# A nanobody against a Spiroplasma ferritin-like protein

The starting design was a nanobody resting against the helices of a ferritin-like diiron domain-containing protein from Spiroplasma. All structures and binding effects here are computed estimates that only experiments could confirm. Numbering is sequential along each chain, not by an antibody scheme.

Target: MDKLILSNLQDYINEHIKMQFKCFNLSKKCDEMGYPGFTHFFQVQAQDEFLHQRRIMNYLLDKGENYEISLIEVDKPQLNTIEDILKEYIKCRSHFAKITDEFTNNAKEKADFTTVKFYEWFAIDFFEEISETNDLLDWIKMSNGNHYAIDKKVSTRENPDTLAVVDPFAPHKD

Starting nanobody: QVQLVESGGGLVQAGGSLRLSCAASGSTEFIPAMGWYRQAPGKQRELVAAIIGTYYTYYADSVKGRFTLSRDNAKNTVYLQMNSLKPEDTAVYYCNVFDDGNYWGQGTQVTVSS

Predicted structure:
């Protein structure tokens, strides 16, 4: 594997670890504000990020490559409302879209088409996650401060299936 | 704040073609995702085609091989070329952009007569 492509995938693992810890911090903020449903939602999203890490790790191991976990630093912005929390989460997901695009283009430039195909799963996942989060933000705005119904809706979010990531090319489940 | 300007809708006979355009303004950065949804009367809005960054283009099964999505990143503009149009393609077509939020155009009517 080309050195740049390997470095991009190692960075990608570390970005997903950072996102996992970000989700735990957002969950704690939701609990402080009295939103048990959103507290659960971000805990589920943190589990998703852990599974993303495993998918990338399994890809590198299948290629006979190594990975290292770096020092992880998670910023702590001032967040005062559930709307602030959802906007912060969207910023983080937009960052993933930008780095996934950059890393995919680097793989194309090096003619590493297997890695280009590997990133496709994350592109589809990103699109679905962004769309969902924007819907939640719009519903919060339309609620006129009655966030209870939206909080209850997200309280039923299912935990991800951990077996689904053993194959780095497994498709999205319906 | 991102503002969307849609154009290119109209009335066309079955087998005809239309090209939709959506220009995004008010963003100073690369827009991570752009695409098109449609809503027929009495139906839920459905994803038609989307481009994520420069590396992934999605098409709904009902439009694969007939519709082509393209993007001009310098102008933050997305185009939907619709060929071999069918009456079931009749809908309001909405441009969708994701950047620091989820943004929708006002919609453009596409009507395909039999």
């Amino acid at each position: 594997m080309d050195k740049l492509i390997l470095s991009n995938l190692q960075d990608y693992i570390n970005e997903h670890i950072k996102m996992q810890f970000k989700c735990f911090n957002l969950s704690k903020k939701c609990d402080e504000m009295g939103y048990p449903g959103f507290t659960h939602f971000f805990q589920v999203q943190a589990q998703d990020e852990f599974l993303h890490q495993r998918r990338i790790m399994n890809y590198l191991l299948d290629k006979g490559e190594n990975y290292e976990i770096s020092l992880i630093e998670v910023d702590k912005p001032q967040l005062n409302t559930i709307e602030d929390i959802l906007k912060e989460y969207i910023k983080c997901r937009s960052h993933f879209a930008k780095i996934t695009d950059e890393f995919t283009n680097n793989a194309k430039e090096k003619a590493d088409f297997t890695t280009v195909k590997f990133y496709e799963w994350f592109a589809i996942d990103f699109f679905e996650e962004i769309s969902e989060t924007n819907d939640l933000l719009d519903w919060i705005k339309m609620s006129n401060g009655n966030h209870y119904a939206i909080d209850k809706k997200v309280s039923t979010r299912e935990n991800p299936d951990t077996l689904a990531v053993v194959d780095p090319f497994a498709p999205h489940k319906d | 704040q991102v503002q969307l300007v849609e154009s290119g809708g109209g009335l066309v006979q079955a087998g005809g073609s239309l090209r939709l355009s959506c220009a995004a303004s008010g963003s100073t950065e690369f827009i991570p995702a752009m695409g098109w949804y449609r809503q027929a009367p009495g139906k839920q809005r459905e994803l038609v085609a989307a481009i994520i960054g420069t590396y992934y283009t999605y098409y709904a099964d009902s439009v694969k091989g007939r519709f082509t999505l393209s993007r001009d990143n310098a102008k933050n503009t997305v185009y939907l070329q619709m060929n071999s149009l069918k009456p079931e393609d009749t809908a309001v077509y909405y441009c969708n952009v994701f950047d620091d939020g989820n943004y929708w155009g006002q919609g453009t009517q596409v009507t395909v007569s039999s």

The binder's Ala33, Leu47, Ala50 and Ile52 gathered around the target's Phe127. In CDR2, Thr54 hydrogen-bonded to the target's Asp101 and Asn105, while in CDR3, Phe98 covered a patch around the target's Ile130. Each step made replacements in the reference, meaning the best design so far, and was compared with it.

## The loops around target Asp101

Step 1 combined G53R and Y55W, and predicted affinity fell sharply. Binder Gly53 had grazed the target's Asp101, and Tyr55 had rested on its Thr104. The variant had no reliable pose, so crowding of CDR2 by two larger side chains is only an inference.

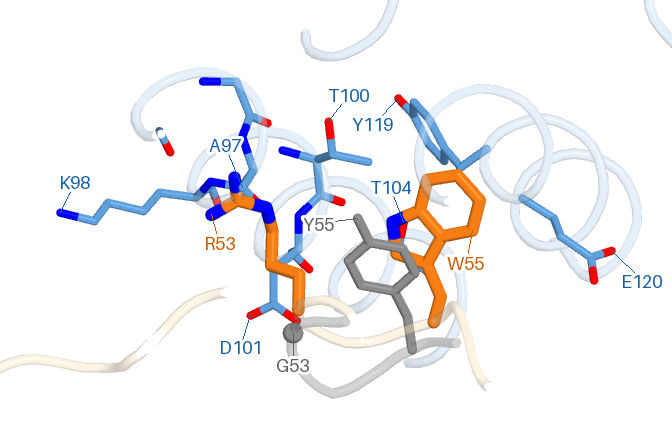
Y55W and G53R overlaid on the reference pose near target Asp101 and Thr104, with old side chains gray, new ones orange and target residues blue. The close-ups each come from a single predicted structure, whose polar contacts are dashed; the discussion ignores those that don't recur across predictions.

In step 2, what G53R, F98Y and D100G did to modelled binding was weaken it greatly. No convincing pose emerged. Arginine again replaced the tiny glycine, while tyrosine brought a hydroxyl toward the target's largely nonpolar Ile90, Phe126 and Ile130. Either could have been costly.

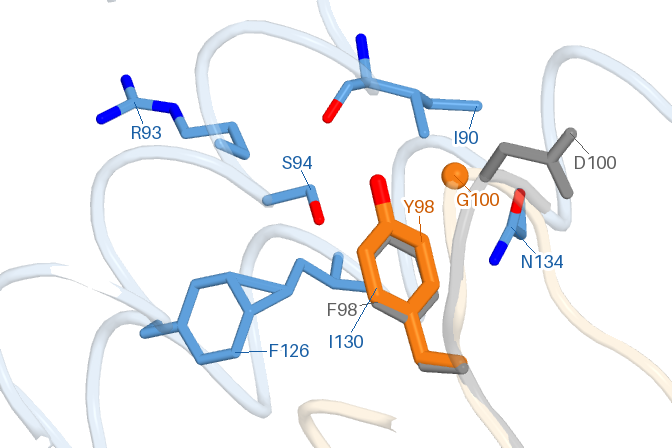
F98Y and D100G overlaid on the reference pose near target Ile90, Phe126 and Ile130.

Step 3 modified the binder through A33L and Y55D, and its computed affinity dropped steeply. The pose became uncertain. Leucine may have been too large where Ala33 met the target's Phe127, and aspartate swapped a packing ring for a negative charge near the target's acidic Asp101.

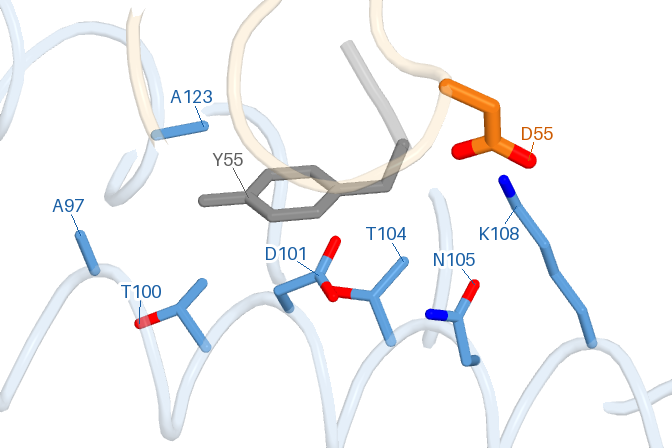
Y55D overlaid on the reference pose near target Asp101 and Thr104.

Once E29I, F30Y and G53N were introduced in step 4, the predicted interaction weakened. Binder Glu29 had brushed the target's Lys98, and Phe30 had leaned on its Asp101. With no dependable pose the cause stayed open, although position 53 had again lost its glycine.

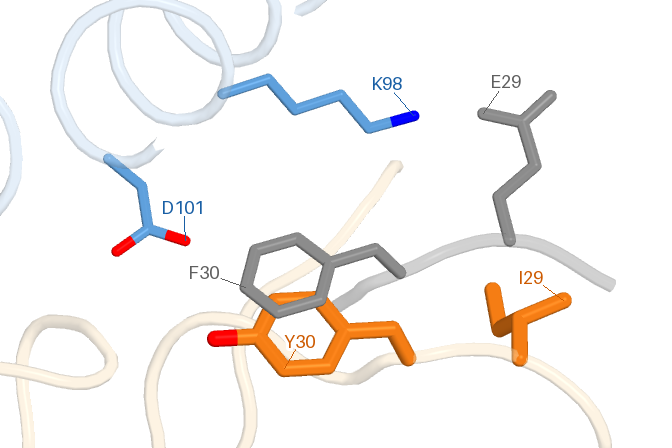
F30Y and E29I near target Lys98 and Asp101.

## CDR3 and its neighboring loops

For the T54Y and F98V variant of step 5, expected binding was on par with the reference's. Binder Tyr54 kept the backbone hydrogen bond to the target's Asp101 but lost threonine's other hydrogen bonds. Val98 retained only the target's Ile130 from phenylalanine's broad patch. New contacts may have compensated: Phe30 reached the target's Lys98, and Tyr55 hydrogen-bonded to its Asn105. The reference stayed.

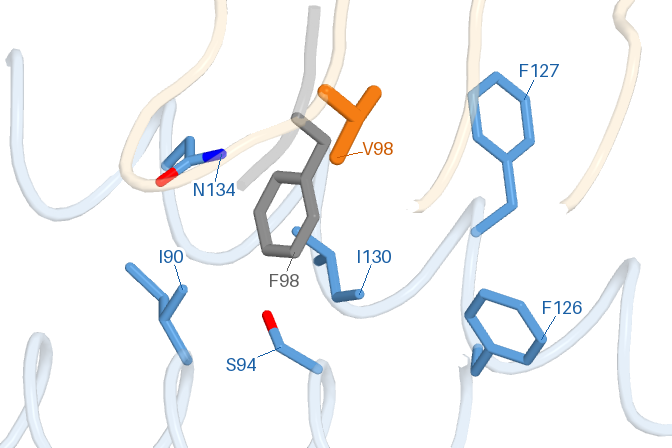
F98V near target Phe126, Phe127 and Ile130.

As a result of F30Y, Y56R and F98M in step 6, predicted affinity decreased. The variant could not be placed with confidence. Binder Tyr56 had lain against the target's Glu120, Ala123 and Ile124. Arginine might have complemented the glutamate but lacked the ring, and flexible methionine may have filled Phe98's place poorly.

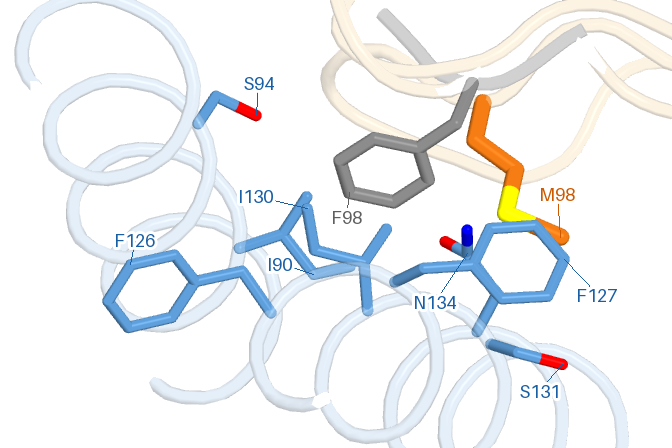
F98M near target Ile90, Phe126 and Ile130.

Step 7 brought E29G, A50P and D99S, which left modelled binding much as it was. Binder Gly29 lost glutamate's faint contact with the target's Lys98, Pro50 still met its Phe127, and Ser99 skimmed its Ile90 and Ser94 as aspartate had. Phe30 gained contact with the target's Lys98, and Tyr56 a hydrogen bond to its Glu120. The two acidic side chains seemed dispensable, but the replacements were not kept.

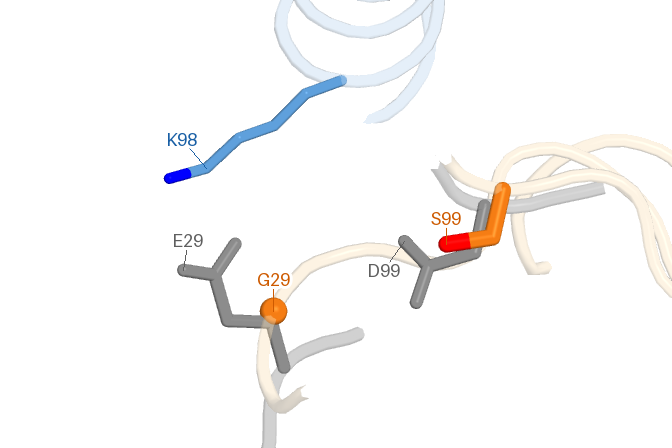
D99S and E29G, with target Lys98.

Through E29Y, F98N and G101V in step 8, computed affinity fell. No trustworthy pose remained. Polar asparagine plausibly suited the patch around the target's Ile130 poorly, though the bulk added at binder positions 29 and 101, previously marginal contacts, could also have mattered.

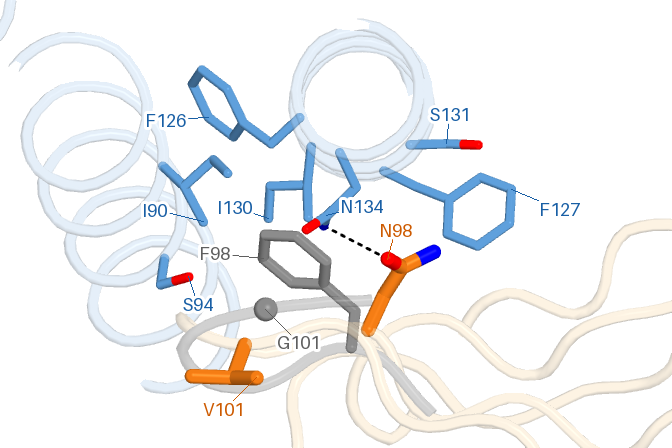
F98N and G101V near target Ile90, Phe126 and Ile130.

## CDR2 along the helices

Once step 9 introduced A50L, Y55F and N102Q, the predicted interaction strengthened. The pose shifted. Binder Phe55 packed against the target's Asp101, Thr104, Asn105 and Lys108, whereas tyrosine had packed only on Thr104. Losing the hydroxyl may have let the ring settle along these side chains. Leu50 stayed on the target's Phe127, and Gln102 gave up asparagine's contact with its Asn134. Phe30 added packing on the target's Ala97 and Lys98, and Thr54 on its Asp101. No replacement could be credited alone, and all three entered the new reference.

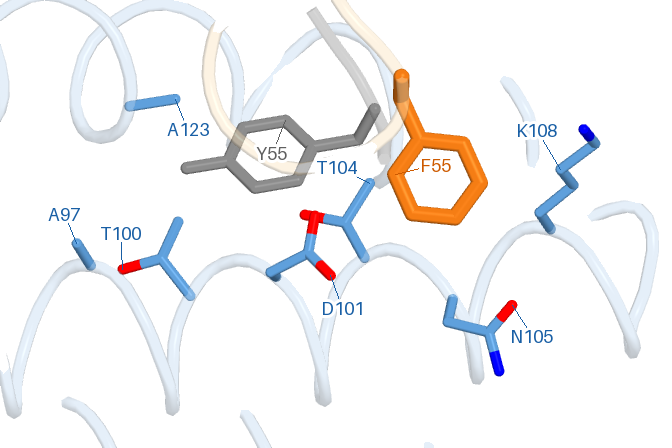
Y55F near target Asp101, Thr104, Asn105 and Lys108.

For step 10's I52Y and G101T variant, expected binding was far weaker than the reference's. Its placement was unresolved. Binder Ile52 had nestled against the target's Ala123, Ile124 and Phe127, a nonpolar site perhaps too tight for tyrosine. Threonine also added bulk where Gly101 had grazed the target's Asn134.

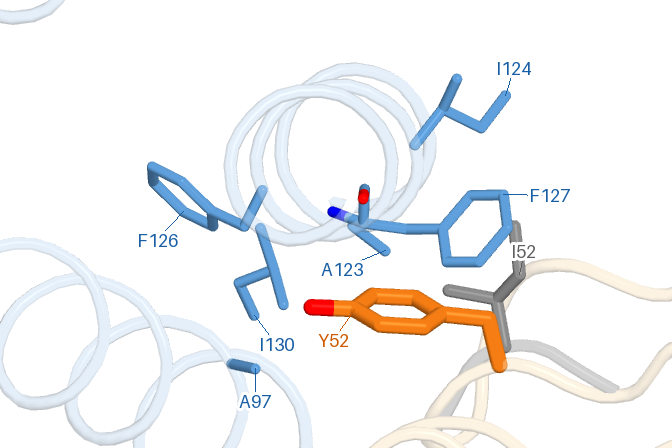
I52Y overlaid on the reference pose near target Ala123, Ile124 and Phe127.

As a result of P32V, L50I and T54D in step 11, predicted affinity decreased greatly. The model found no secure pose. Binder Pro32 had touched the target's Ala97 and Ile130, and Leu50 its Phe127. Their replacements stayed nonpolar, but aspartate put a negative charge where Thr54 had hydrogen-bonded to the target's Asp101, suggesting repulsion.

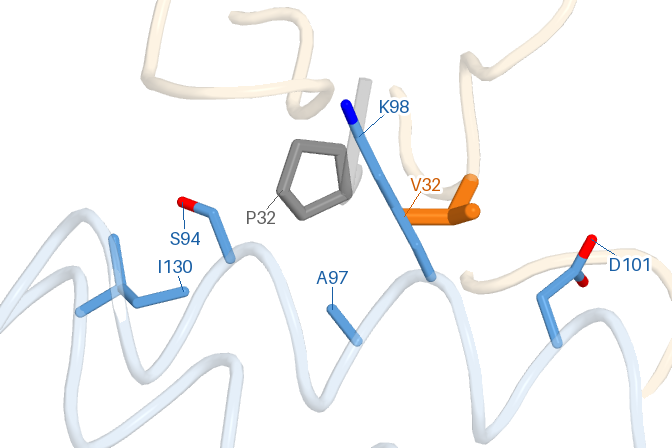
P32V near target Ala97 and Ile130.

In step 12, I52F, F55D and Y56N weakened modelled binding severely. The pose was again indeterminate. Binder position 52 grew bulkier while both rings at 55 and 56 were lost. In the reference, Tyr56 had packed on the target's Thr104, Glu120 and Ala123 and hydrogen-bonded to the backbone of its Val116 and Glu120, a span probably beyond asparagine.

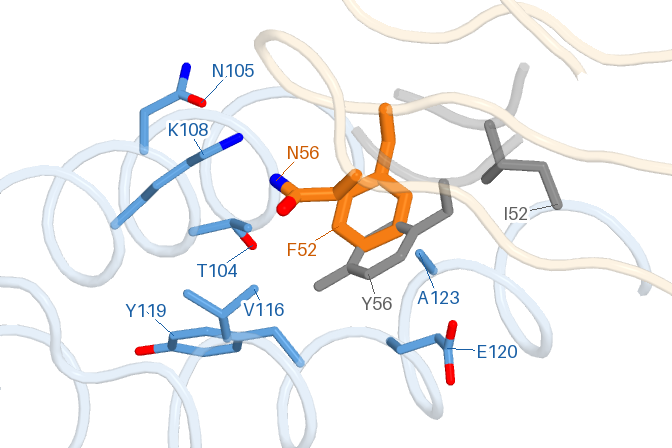
Y56N and I52F near target Val116, Glu120 and Ala123.

## Around target Glu120 and Phe127

Step 13 modified the binder through Y58K and D100G, and computed affinity rose. Binder Tyr58 had hydrogen-bonded to the target's Glu120 and packed on its Ile124, yet Lys58 made no lasting contact. Gly100, like aspartate, only skimmed the target's Ile90 and Asn134. The contacts did not explain the gain, although a more positive binder might suit this acidic surface. Both replacements were carried forward.

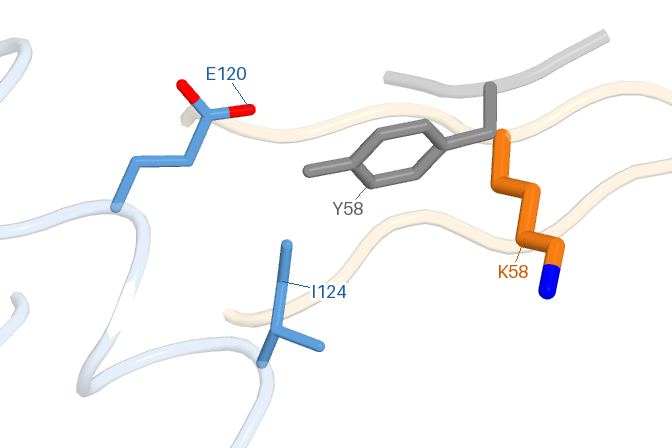
Y58K near target Glu120 and Ile124.

Once A33P and Y56L were introduced in step 14, the predicted interaction became much weaker. No pose was well supported. Leucine could not reproduce Tyr56's hydrogen bonds to the target backbone, and proline may have distorted CDR1 where Ala33 met the target's Phe127.

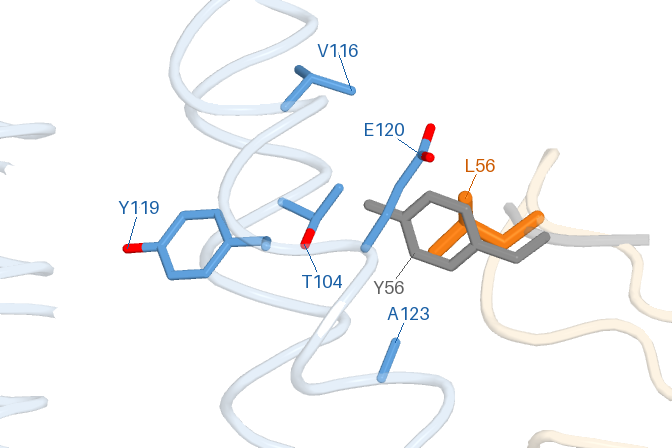
Y56L near target Val116, Glu120 and Ala123.

For the P32N, L50A and F98I variant of step 15, expected binding was stronger than the reference's. Binder Asn32 kept proline's contact with the target's Ala97 but lost its Ser94 and Ile130. Ile98 picked up that Ile130 while retaining the target's Phe127 and Ser131, which Phe98 had been touching. Restored Ala50 still met the target's Phe127, now joined by Leu47. Lys58 formed a salt bridge with the target's Glu128, and Gln102 hydrogen-bonded to its Ser131, while Thr54 lost its packing on the target's Asp101. The gain belonged to the combination, which was kept.

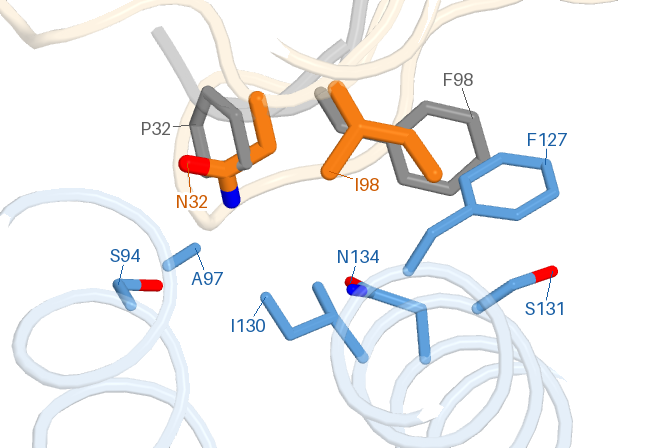
F98I and P32N near target Ala97, Phe127, Ile130 and Ser131.

## The interface as a whole

The best design carried P32N, Y55F, Y58K, F98I, D100G and N102Q. Its interface was modelled with confidence, and its predicted binding was far stronger than the starting design's.

Final nanobody: QVQLVESGGGLVQAGGSLRLSCAASGSTEFINAMGWYRQAPGKQRELVAAIIGTFYTKYADSVKGRFTLSRDNAKNTVYLQMNSLKPEDTAVYYCNVIDGGQYWGQGTQVTVSS

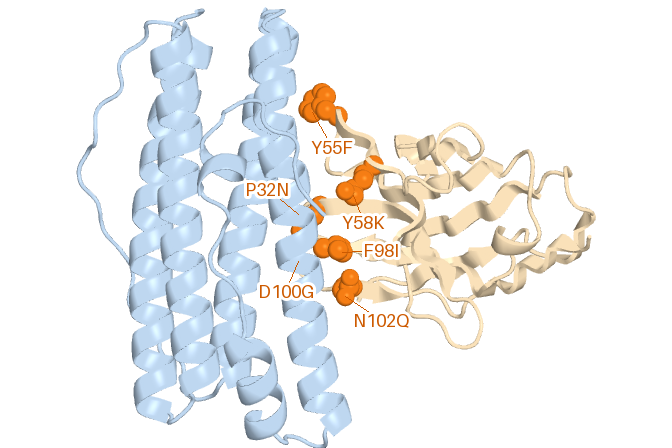
The final complex, with the target pale blue, the binder pale orange and side chains that differ from the start as orange spheres.

Because replacements always came in groups, preferences at single positions remain inferences. The predictions favored compact nonpolar side chains around the target's Phe127: Ala33, Leu47, Ala50, Ile52 and Ile98. At binder position 98, branched isoleucine and valine appeared in improved or equivalent variants, while tyrosine, methionine and asparagine appeared in poorer ones.

Along the target's Asp101, the predictions favored Phe30 and Phe55 for packing and uncharged Thr54 for hydrogen bonding, with Tyr56 reaching the target backbone at Val116 and Glu120. Positive and polar partners suited the acidic edge. Binder Lys58 paired with the target's Glu128 and Asp174, Arg45 with its Asp135, and Gln102 hydrogen-bonded to its Ser131 and Asp135.

The predictions argued against enlarging binder Ala33, Gly53 or Gly101, placing an aromatic ring at 52, putting aspartate at 54 or 55, or giving up Tyr56.